User: The target is the FeS cluster biogenesis domain-containing protein from Dehalococcoidia bacterium DG_22.

Target sequence: MVTVTDRATQELRNMLAEASPEEGQTLRLVARAEGGFAVGLDQVRGDDKVVEAGGERVLVIASGLAETLEGAVIDVQETETGPKLTIS

Starting minibinder sequence: NLKKELKKLLKKLSKSDRRQLERQFDKGWKLVEKDPELAEKFLDAFIEVVEVILENKDEVPRFVFKFRFGDIKIKISIKKQ

Here is the predicted structure of the unmutated complex.
Amino acid sequence: MVTVTDRATQELRNMLAEASPEEGQTLRLVARAEGGFAVGLDQVRGDDKVVEAGGERVLVIASGLAETLEGAVIDVQETETGPKLTIS
Amino acid sequence: NLKKELKKLLKKLSKSDRRQLERQFDKGWKLVEKDPELAEKFLDAFIEVVEVILENKDEVPRFVFKFRFGDIKIKISIKKQ
């Protein structure tokens, strides 16, 4: 199970609202080749792990990635260039 | 040197992706160009954006990035087709 902190939930909501998603889109977690993560906008796909906050979808994670992240916590850290998602 | 690195990376993108990113680079650059410290941080951030896109060409139809440079907020979005 992937856990999302309250701080991260709020940042994900902000990012989604600011991204002007098309109908049915939400944020998708993308693993980087060198480590770390990025987010994109995508439709929910069949086997996605769906993360909700306050009854709204805020993040989807492909099933394969979700399996590698079993037990992980998604949080957010303030950096010199703004808030960044962290996964530990 | 950072501008040279960025130009090299941008050439690796599709024509469509490059045009989108160059437009968004120009918008952001105008906000930071007069402050050398912010300009350097913006260049570093933009290089990372291009690297993420190059690494993950087909993962999502659209990438989104958000940065803050002091009081200046910059959002970058690129739509893959």

All structures and effects on binding here are computed predictions, not measurements.

After R62M+V64H, does the binder attach to the target better than before?

Expert: No, it is predicted to attach less well. In the starting binder, R62 and V64 lie on the first strand, pair through their backbones with target L41 and V39, and both rest against L41. R62 also hydrogen-bonds to the backbone of target A19. Methionine cannot make that side-chain bond, and histidine brings polarity to a hydrophobic spot. Either could matter, but the candidate has no reliable pose to show which.

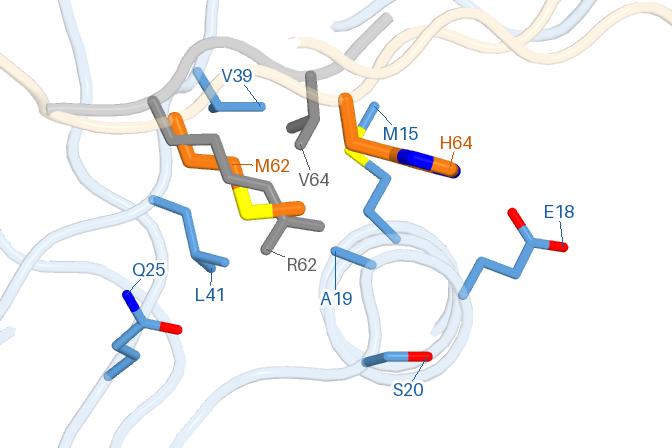
R62M+V64H near target A19, V39 and L41, with old side chains in gray, new ones in orange and target residues in blue. These views use one predicted model apiece and draw its polar contacts as dashes; the text follows the consensus of the predictions, so the two can differ.

User: Does P61H+R62N+F69Q give the target a stronger partner than the parent sequence?

Expert: No, the prediction is a far weaker partner, with no dependable placement on the target. Binder P61 sits in the loop leading into the first strand, against target L41 and D42. Further along, binder R62 touches target L41 and binder F69 touches target T81. Polar replacements at all three may weaken this packing, though their effects cannot be separated.

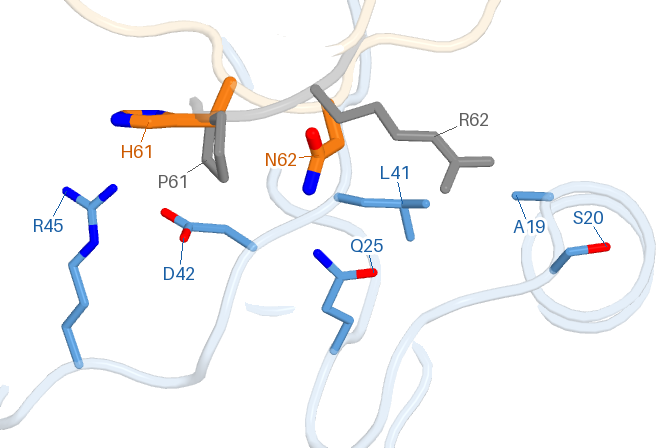
P61H+R62N overlaid on the parent's pose, near target A19, L41 and D42.

User: After P61T alone, how well does this binder bind?

Expert: Probably far less well, and its position on the target again becomes uncertain. Besides touching target L41 and D42, proline restricts the binder's backbone. The more flexible threonine may fail to hold the loop in the shape that lines up the strand for pairing.

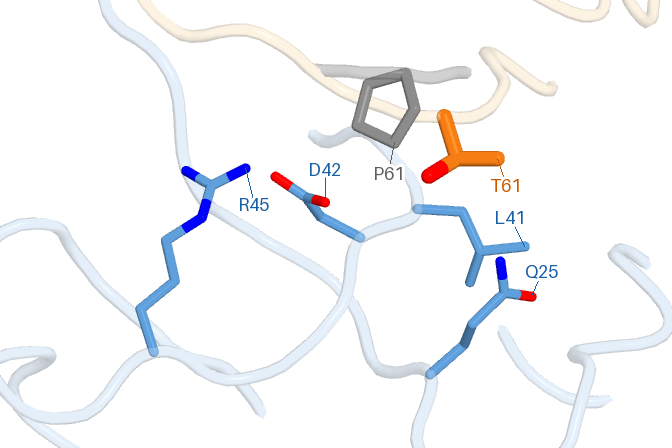
P61T near target L41 and D42.

User: Which better describes E40R+K75F: a stronger binder than the parent sequence, or a weaker one?

Expert: A stronger binder, as modelled. Position 40, on the binder's third helix, makes no lasting target contact with either side chain. On the second strand, K75 only grazes target E18, whereas F75 lies against both E18 and A19 on the target helix. An aromatic ring suits the nonpolar parts of those residues, making it the likelier contributor, though neither mutation is tried alone. Both enter the parent sequence.

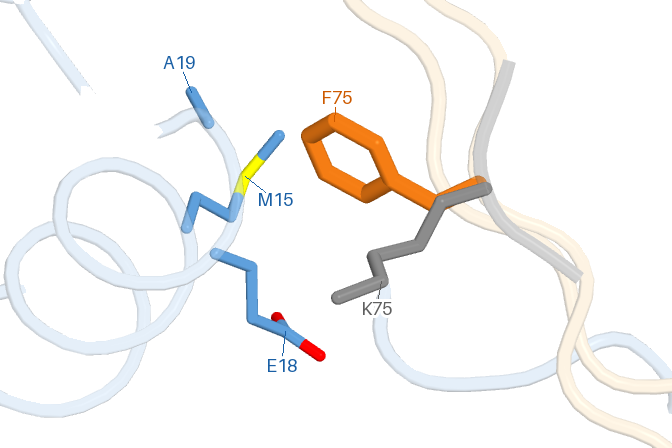
K75F beside target M15, E18 and A19.

User: Does F75Y strengthen binding to the target?

Expert: No, predicted binding gets weaker. Y75 still leans on target E18 but loses A19, and a new salt bridge between binder E48 and target K84 does not make up the difference. The added hydroxyl may keep the ring from settling over the small, nonpolar alanine. F75 stays.

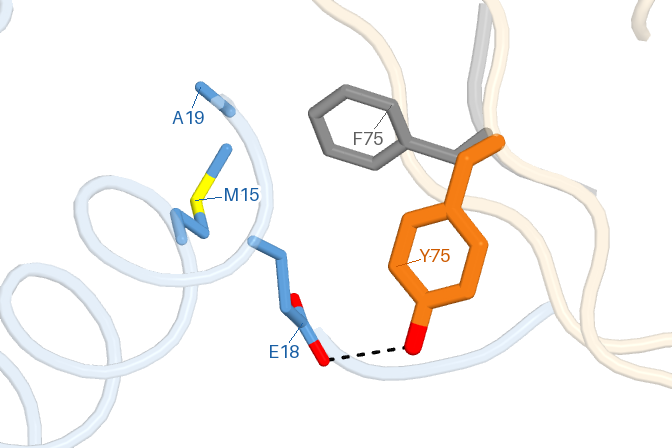
F75Y beside target M15, E18 and A19.

User: With V64L, does the binder attach better than before?

Expert: Yes, it is expected to attach better. Binder V64 packs against target V39 and L41. Leucine keeps the backbone hydrogen bond to V39 and reaches target M15, A19, G40 and L41, so its extra length appears to fill the hydrophobic space between the target's helix and strand. Binder K66 also settles against target E18, while binder N56 and P61 slip off target V30 and L41, respectively. V64L is carried forward.

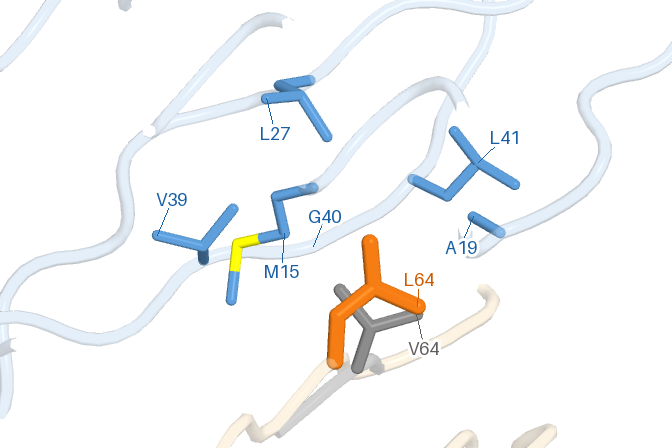
V64L among target M15, A19, V39, G40 and L41.

User: Is V60W+L64N a stronger partner for the target than the parent sequence?

Expert: No, it is computed to be a far weaker one, with no trustworthy pose. Binder V60 fits against target R28, V30 and G40, where tryptophan may be too bulky. Asparagine at 64 puts a polar amide in the hydrophobic space that leucine fills. Either change could be responsible.

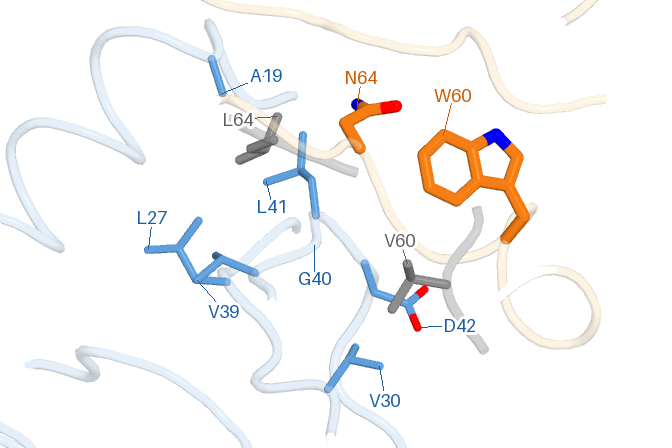
V60W+L64N overlaid on the parent's pose, near target A19, V30, V39 and L41.

User: How well does the binder bind after V60H+K66R?

Expert: Probably far less well, and no clear binding arrangement emerges. Binder K66 forms salt bridges with target E11 and E18, which arginine could in principle preserve. Histidine at 60 is the less conservative change, placing a polar ring where a compact valine meets the target's sheet. That makes it the main suspect, without isolating it.

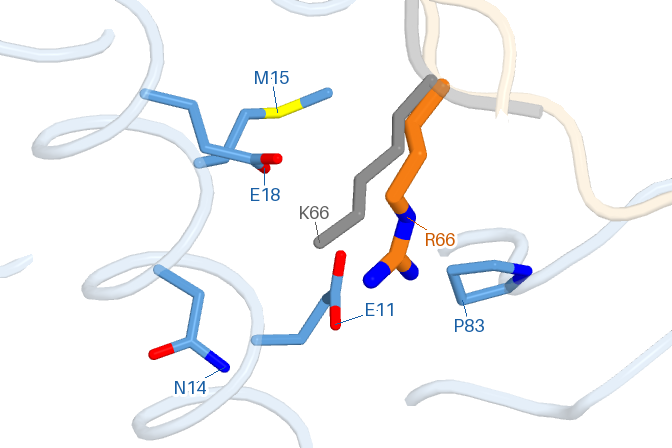
K66R overlaid on the parent's pose, near target E11, M15 and E18.

User: Is the F63L candidate a stronger or a weaker binder than the parent sequence?

Expert: A far weaker one, according to the prediction. F63, on the binder's first strand, covers target V30 and A38, while leucine only brushes target G40 and L41. Binder E59 also loses target V30, although binder E55 gains a hydrogen bond to the backbone of target A33. In this setting, the smaller side chain seems to leave a hydrophobic patch poorly covered.

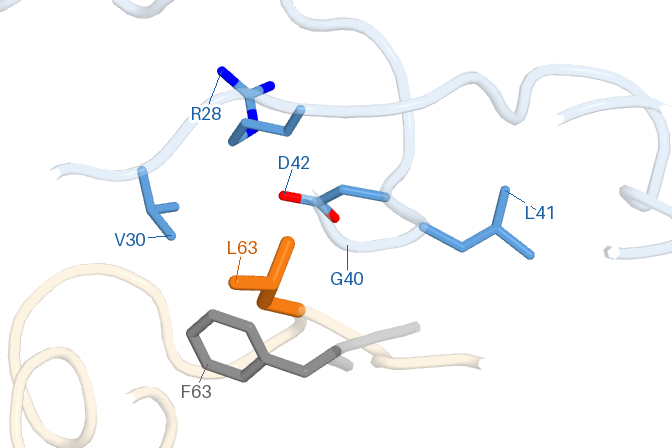
F63L near target V30, G40 and L41, with the old binder overlaid on the new pose.

User: Does I53V strengthen binding?

Expert: No, binding is predicted to get far weaker, and the pose is no longer well defined. I53, on the binder's third helix, has no stable contact with the target, so contacts do not explain this. It may support the binder's own fold.

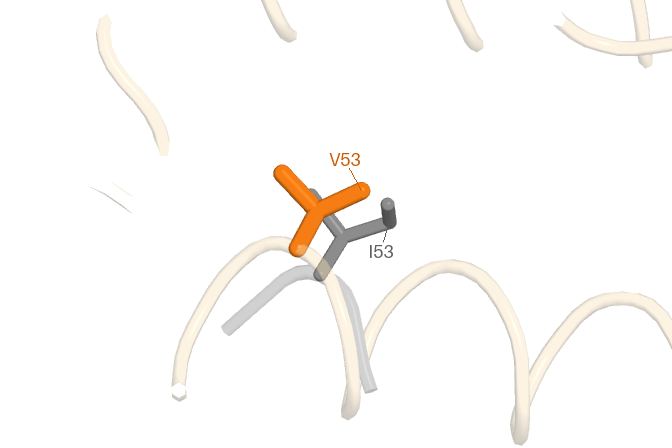
I53V, with no target residue close enough to be drawn.

User: Does the binder attach better after E55V?

Expert: No, in the model it attaches far less well. E55, on the binder's third helix, forms a salt bridge with target R32 despite sitting near the like charge of target E34. Valine removes both interactions and simply rests on target A33. Binder E59 and F63 also lose touch with target V30 and A38, respectively. The salt bridge appears to be worth more than relief from the repulsion.

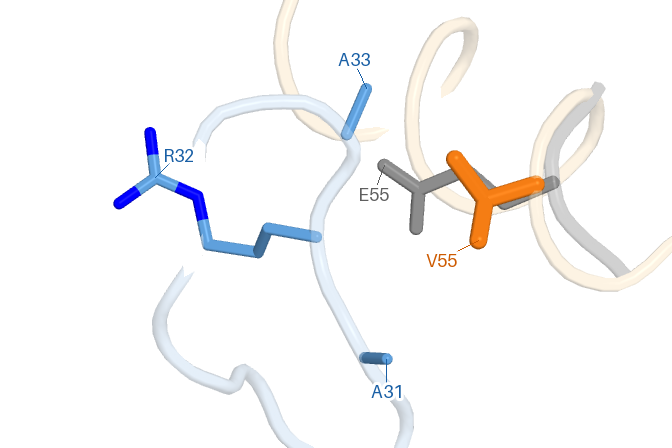
E55V near target R32 and A33, with the old binder overlaid on the new pose.

User: Does K4R+V52T give the target a stronger partner?

Expert: No, the predicted partner is about equivalent. Position 4, on the binder's first helix, has no persistent target contact either way. On the third helix, T52 keeps valine's packing against target R32 and adds a hydrogen bond to it. Binder N56 regains target V30, but binder F63 comes away from target V30 and A38, so gains and losses may cancel. The parent sequence is unchanged.

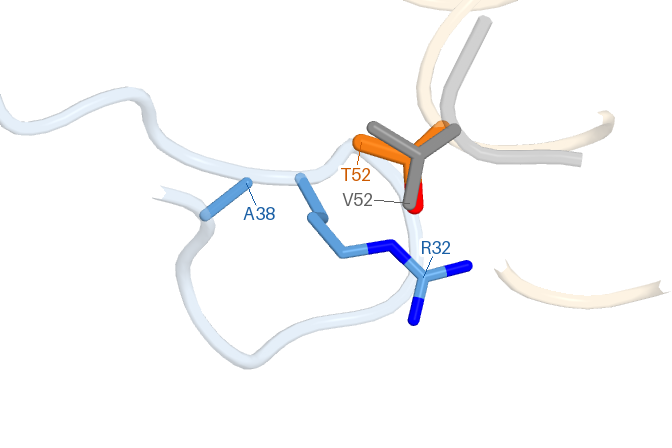
V52T beside target R32 and A38.

User: After F63L+R68Q, how well does this binder bind?

Expert: Probably about as well as the parent sequence. Binder L63 again misses target V30 and A38. At the far end of the strand, Q68 gives up arginine's salt bridge with target E78, but its backbone hydrogen-bonds to target G82 as well as T81. Since F63L alone is predicted to be far worse, R68Q seems to compensate, perhaps through that extra pairing. Neither mutation is kept.

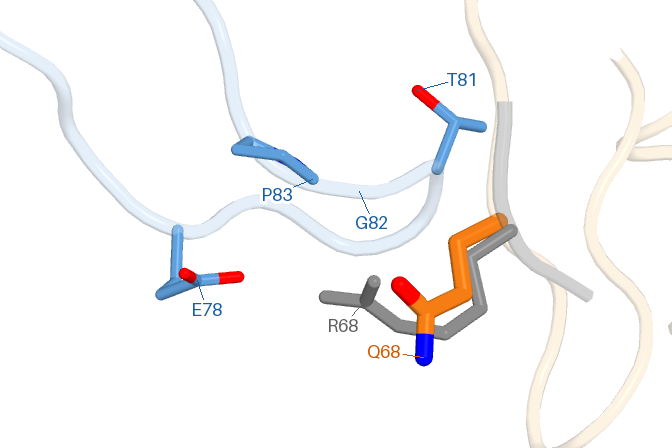
R68Q near target E78, T81 and G82.

User: Which describes K66R+R68Y better, a stronger binder or a weaker one?

Expert: Neither; it is predicted to bind equivalently. Binder R66 keeps the salt bridges to target E11 and E18 and adds contact with target M15. Binder Y68 loses the bridge to target E78, keeps its backbone bond to T81, and lies against G82 and P83. Binder K73 also picks up a salt bridge with target E18. Arginine is thus tolerated at 66 here, which adds to the suspicion on V60H earlier. The parent sequence stands.

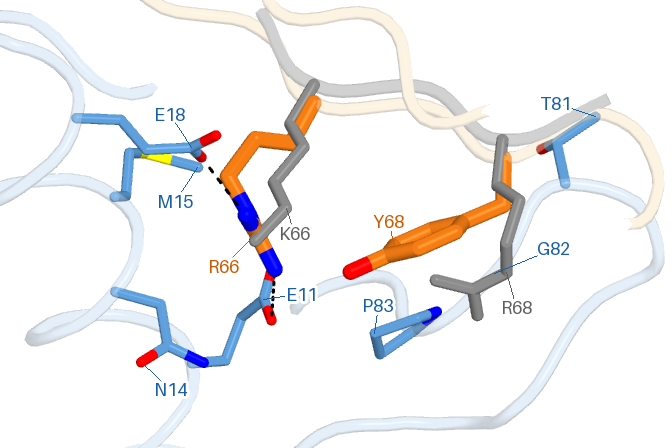
K66R+R68Y near target E11, M15, E18, T81 and P83.

User: Does F63Y+F67Q+F75V strengthen binding?

Expert: No, computed binding gets far weaker. Binder Y63 leaves target V30 and A38, and binder V75 loses target A19 and scarcely reaches E18. On the first strand, Q67 gains hydrogen bonds to target T81 and K84 where phenylalanine has only a glancing contact with T81, but binder F69 loses its hold on T81. The new polar bonds apparently cannot replace so much aromatic packing, though no single mutation can be blamed.

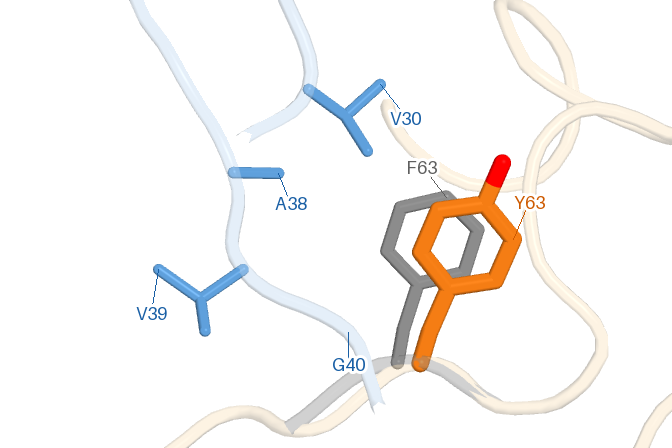
F63Y near target V30, A38, V39 and G40.

User: After K41L+F67Y+F69I, does the binder attach better than before?

Expert: Yes, it is predicted to attach better. On the binder's third helix, leucine at 41 gives up lysine's salt bridge with target E80 but packs against both E80 and T81. Binder Y67 only skims target T81, as phenylalanine does, and binder I69 drops the contact that F69 makes there. Binder E51 also ends its close approach to the like-charged target E34. Leucine may suit the nonpolar parts of the E80 and T81 loop, but the credit belongs to the set, and all three enter the parent sequence.

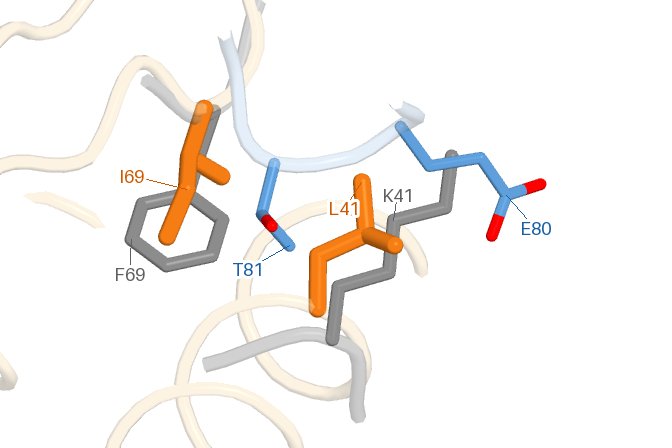
K41L+F69I beside target E80 and T81.

User: Does the target get a stronger partner with K8R+N56V+R62Q?

Expert: No, an equivalent one is expected. Position 8, on the binder's first helix, makes no regular target contact. Binder Q62 keeps arginine's backbone bond and packing with target L41. In the binder's loop, V56 packs against target V30 and R32, where asparagine only grazes V30 and A31. That gain may be offset as binder E55, E59 and F63 lose packing with target A33, V30 and A38, respectively. These mutations are not retained.

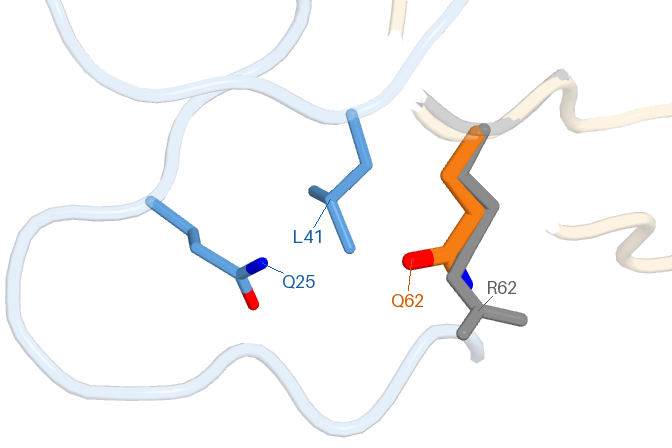
R62Q beside target Q25 and L41.

User: How well does it bind after R62Q+L64I?

Expert: Probably far less well, with no convincing pose. R62Q is tolerated in the previous candidate, so suspicion falls on L64I, although the other mutations differ. Isoleucine is as hydrophobic as leucine but branches next to the backbone, and it may not fit between target M15, A19, G40 and L41. With leucine also outperforming valine, shape seems to matter here.

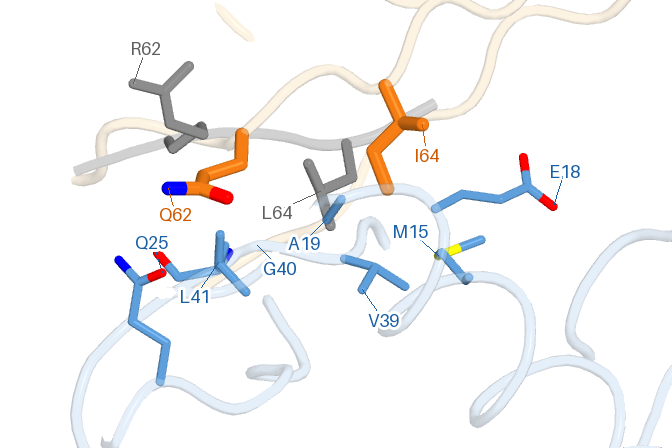
R62Q+L64I overlaid on the parent's pose, near target M15, A19, V39 and L41.

User: Is E55I+K66T+R68K a stronger or a weaker binder than the parent sequence?

Expert: A far weaker one, as modelled. Binder I55 touches target A33 but loses the salt bridge to R32 and the hydrogen bond to A33. Binder T66 replaces salt bridges to target E11 and E18 with a hydrogen bond to E18. Binder K68 keeps its backbone bond to target T81 but loses E78 and G82. Binder L64 also slips off target M15, and new contacts from binder N56 and Y67 do not compensate. The combined loss of charge pairs is a plausible cause.

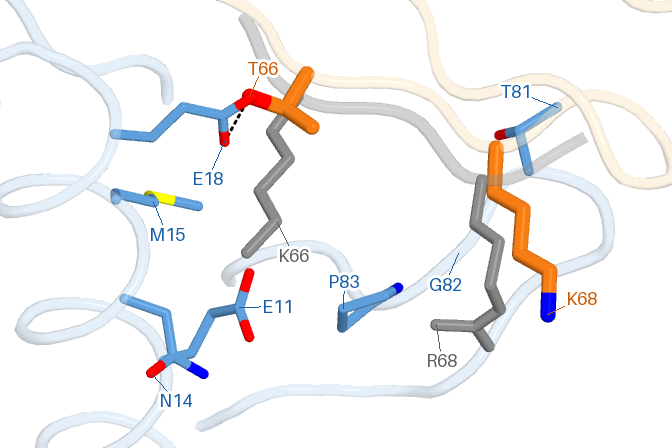
K66T+R68K near target E11, E18, T81 and G82.

User: Which design is best overall, and what does this target want from a binder?

Expert: The best design carries E40R+K41L+V64L+F67Y+F69I+K75F. It has a confidently modelled interface and is predicted to bind far better than the start.

Final sequence: NLKKELKKLLKKLSKSDRRQLERQFDKGWKLVEKDPELARLFLDAFIEVVEVILENKDEVPRFLFKYRIGDIKIFISIKKQ

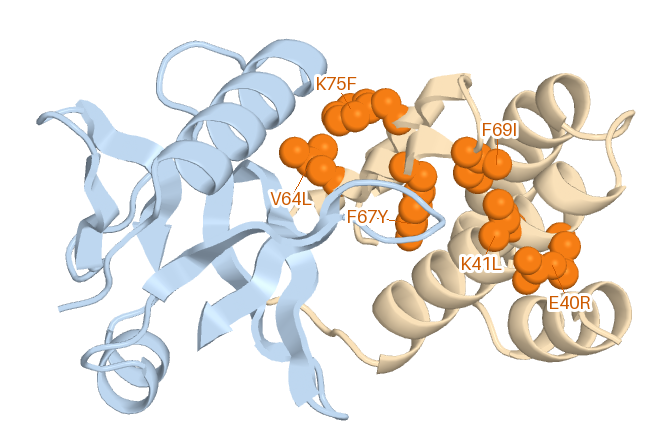
The final complex, with the target in pale blue, the binder in pale orange and side chains that differ from the start as orange spheres.

The predictions favor a binder strand that pairs with the target's backbone, through binder positions 62 and 64 at target L41 and V39, and through position 68 at target T81 and G82. Hydrophobic side chains of particular shapes surround that pairing. Binder L64 reaches target M15, A19 and L41, binder F75 covers target E18 and A19, and binder F63 covers target V30 and A38. The approaching loop does best with a compact V60 and a rigid P61. Binder L41 against target E80 and T81 is favored as part of a set of mutations.

Around this core, the predictions favor complementary charges: acidic binder residues at 48, 51 and especially 55 for target R32, and lysine or arginine at 66 for target E11 and E18. Binder positions 62 and 68 accept other side chains in some combinations that preserve the backbone bonds.

The predictions disfavor threonine at 61, tyrosine at 75, valine at 55, and shortening I53 even though it lies off the interface. Replacing F63 is risky unless another change compensates. Candidates with large rings at 60, or with polar residues or isoleucine at 64, also fare poorly, though each of those carries a second mutation.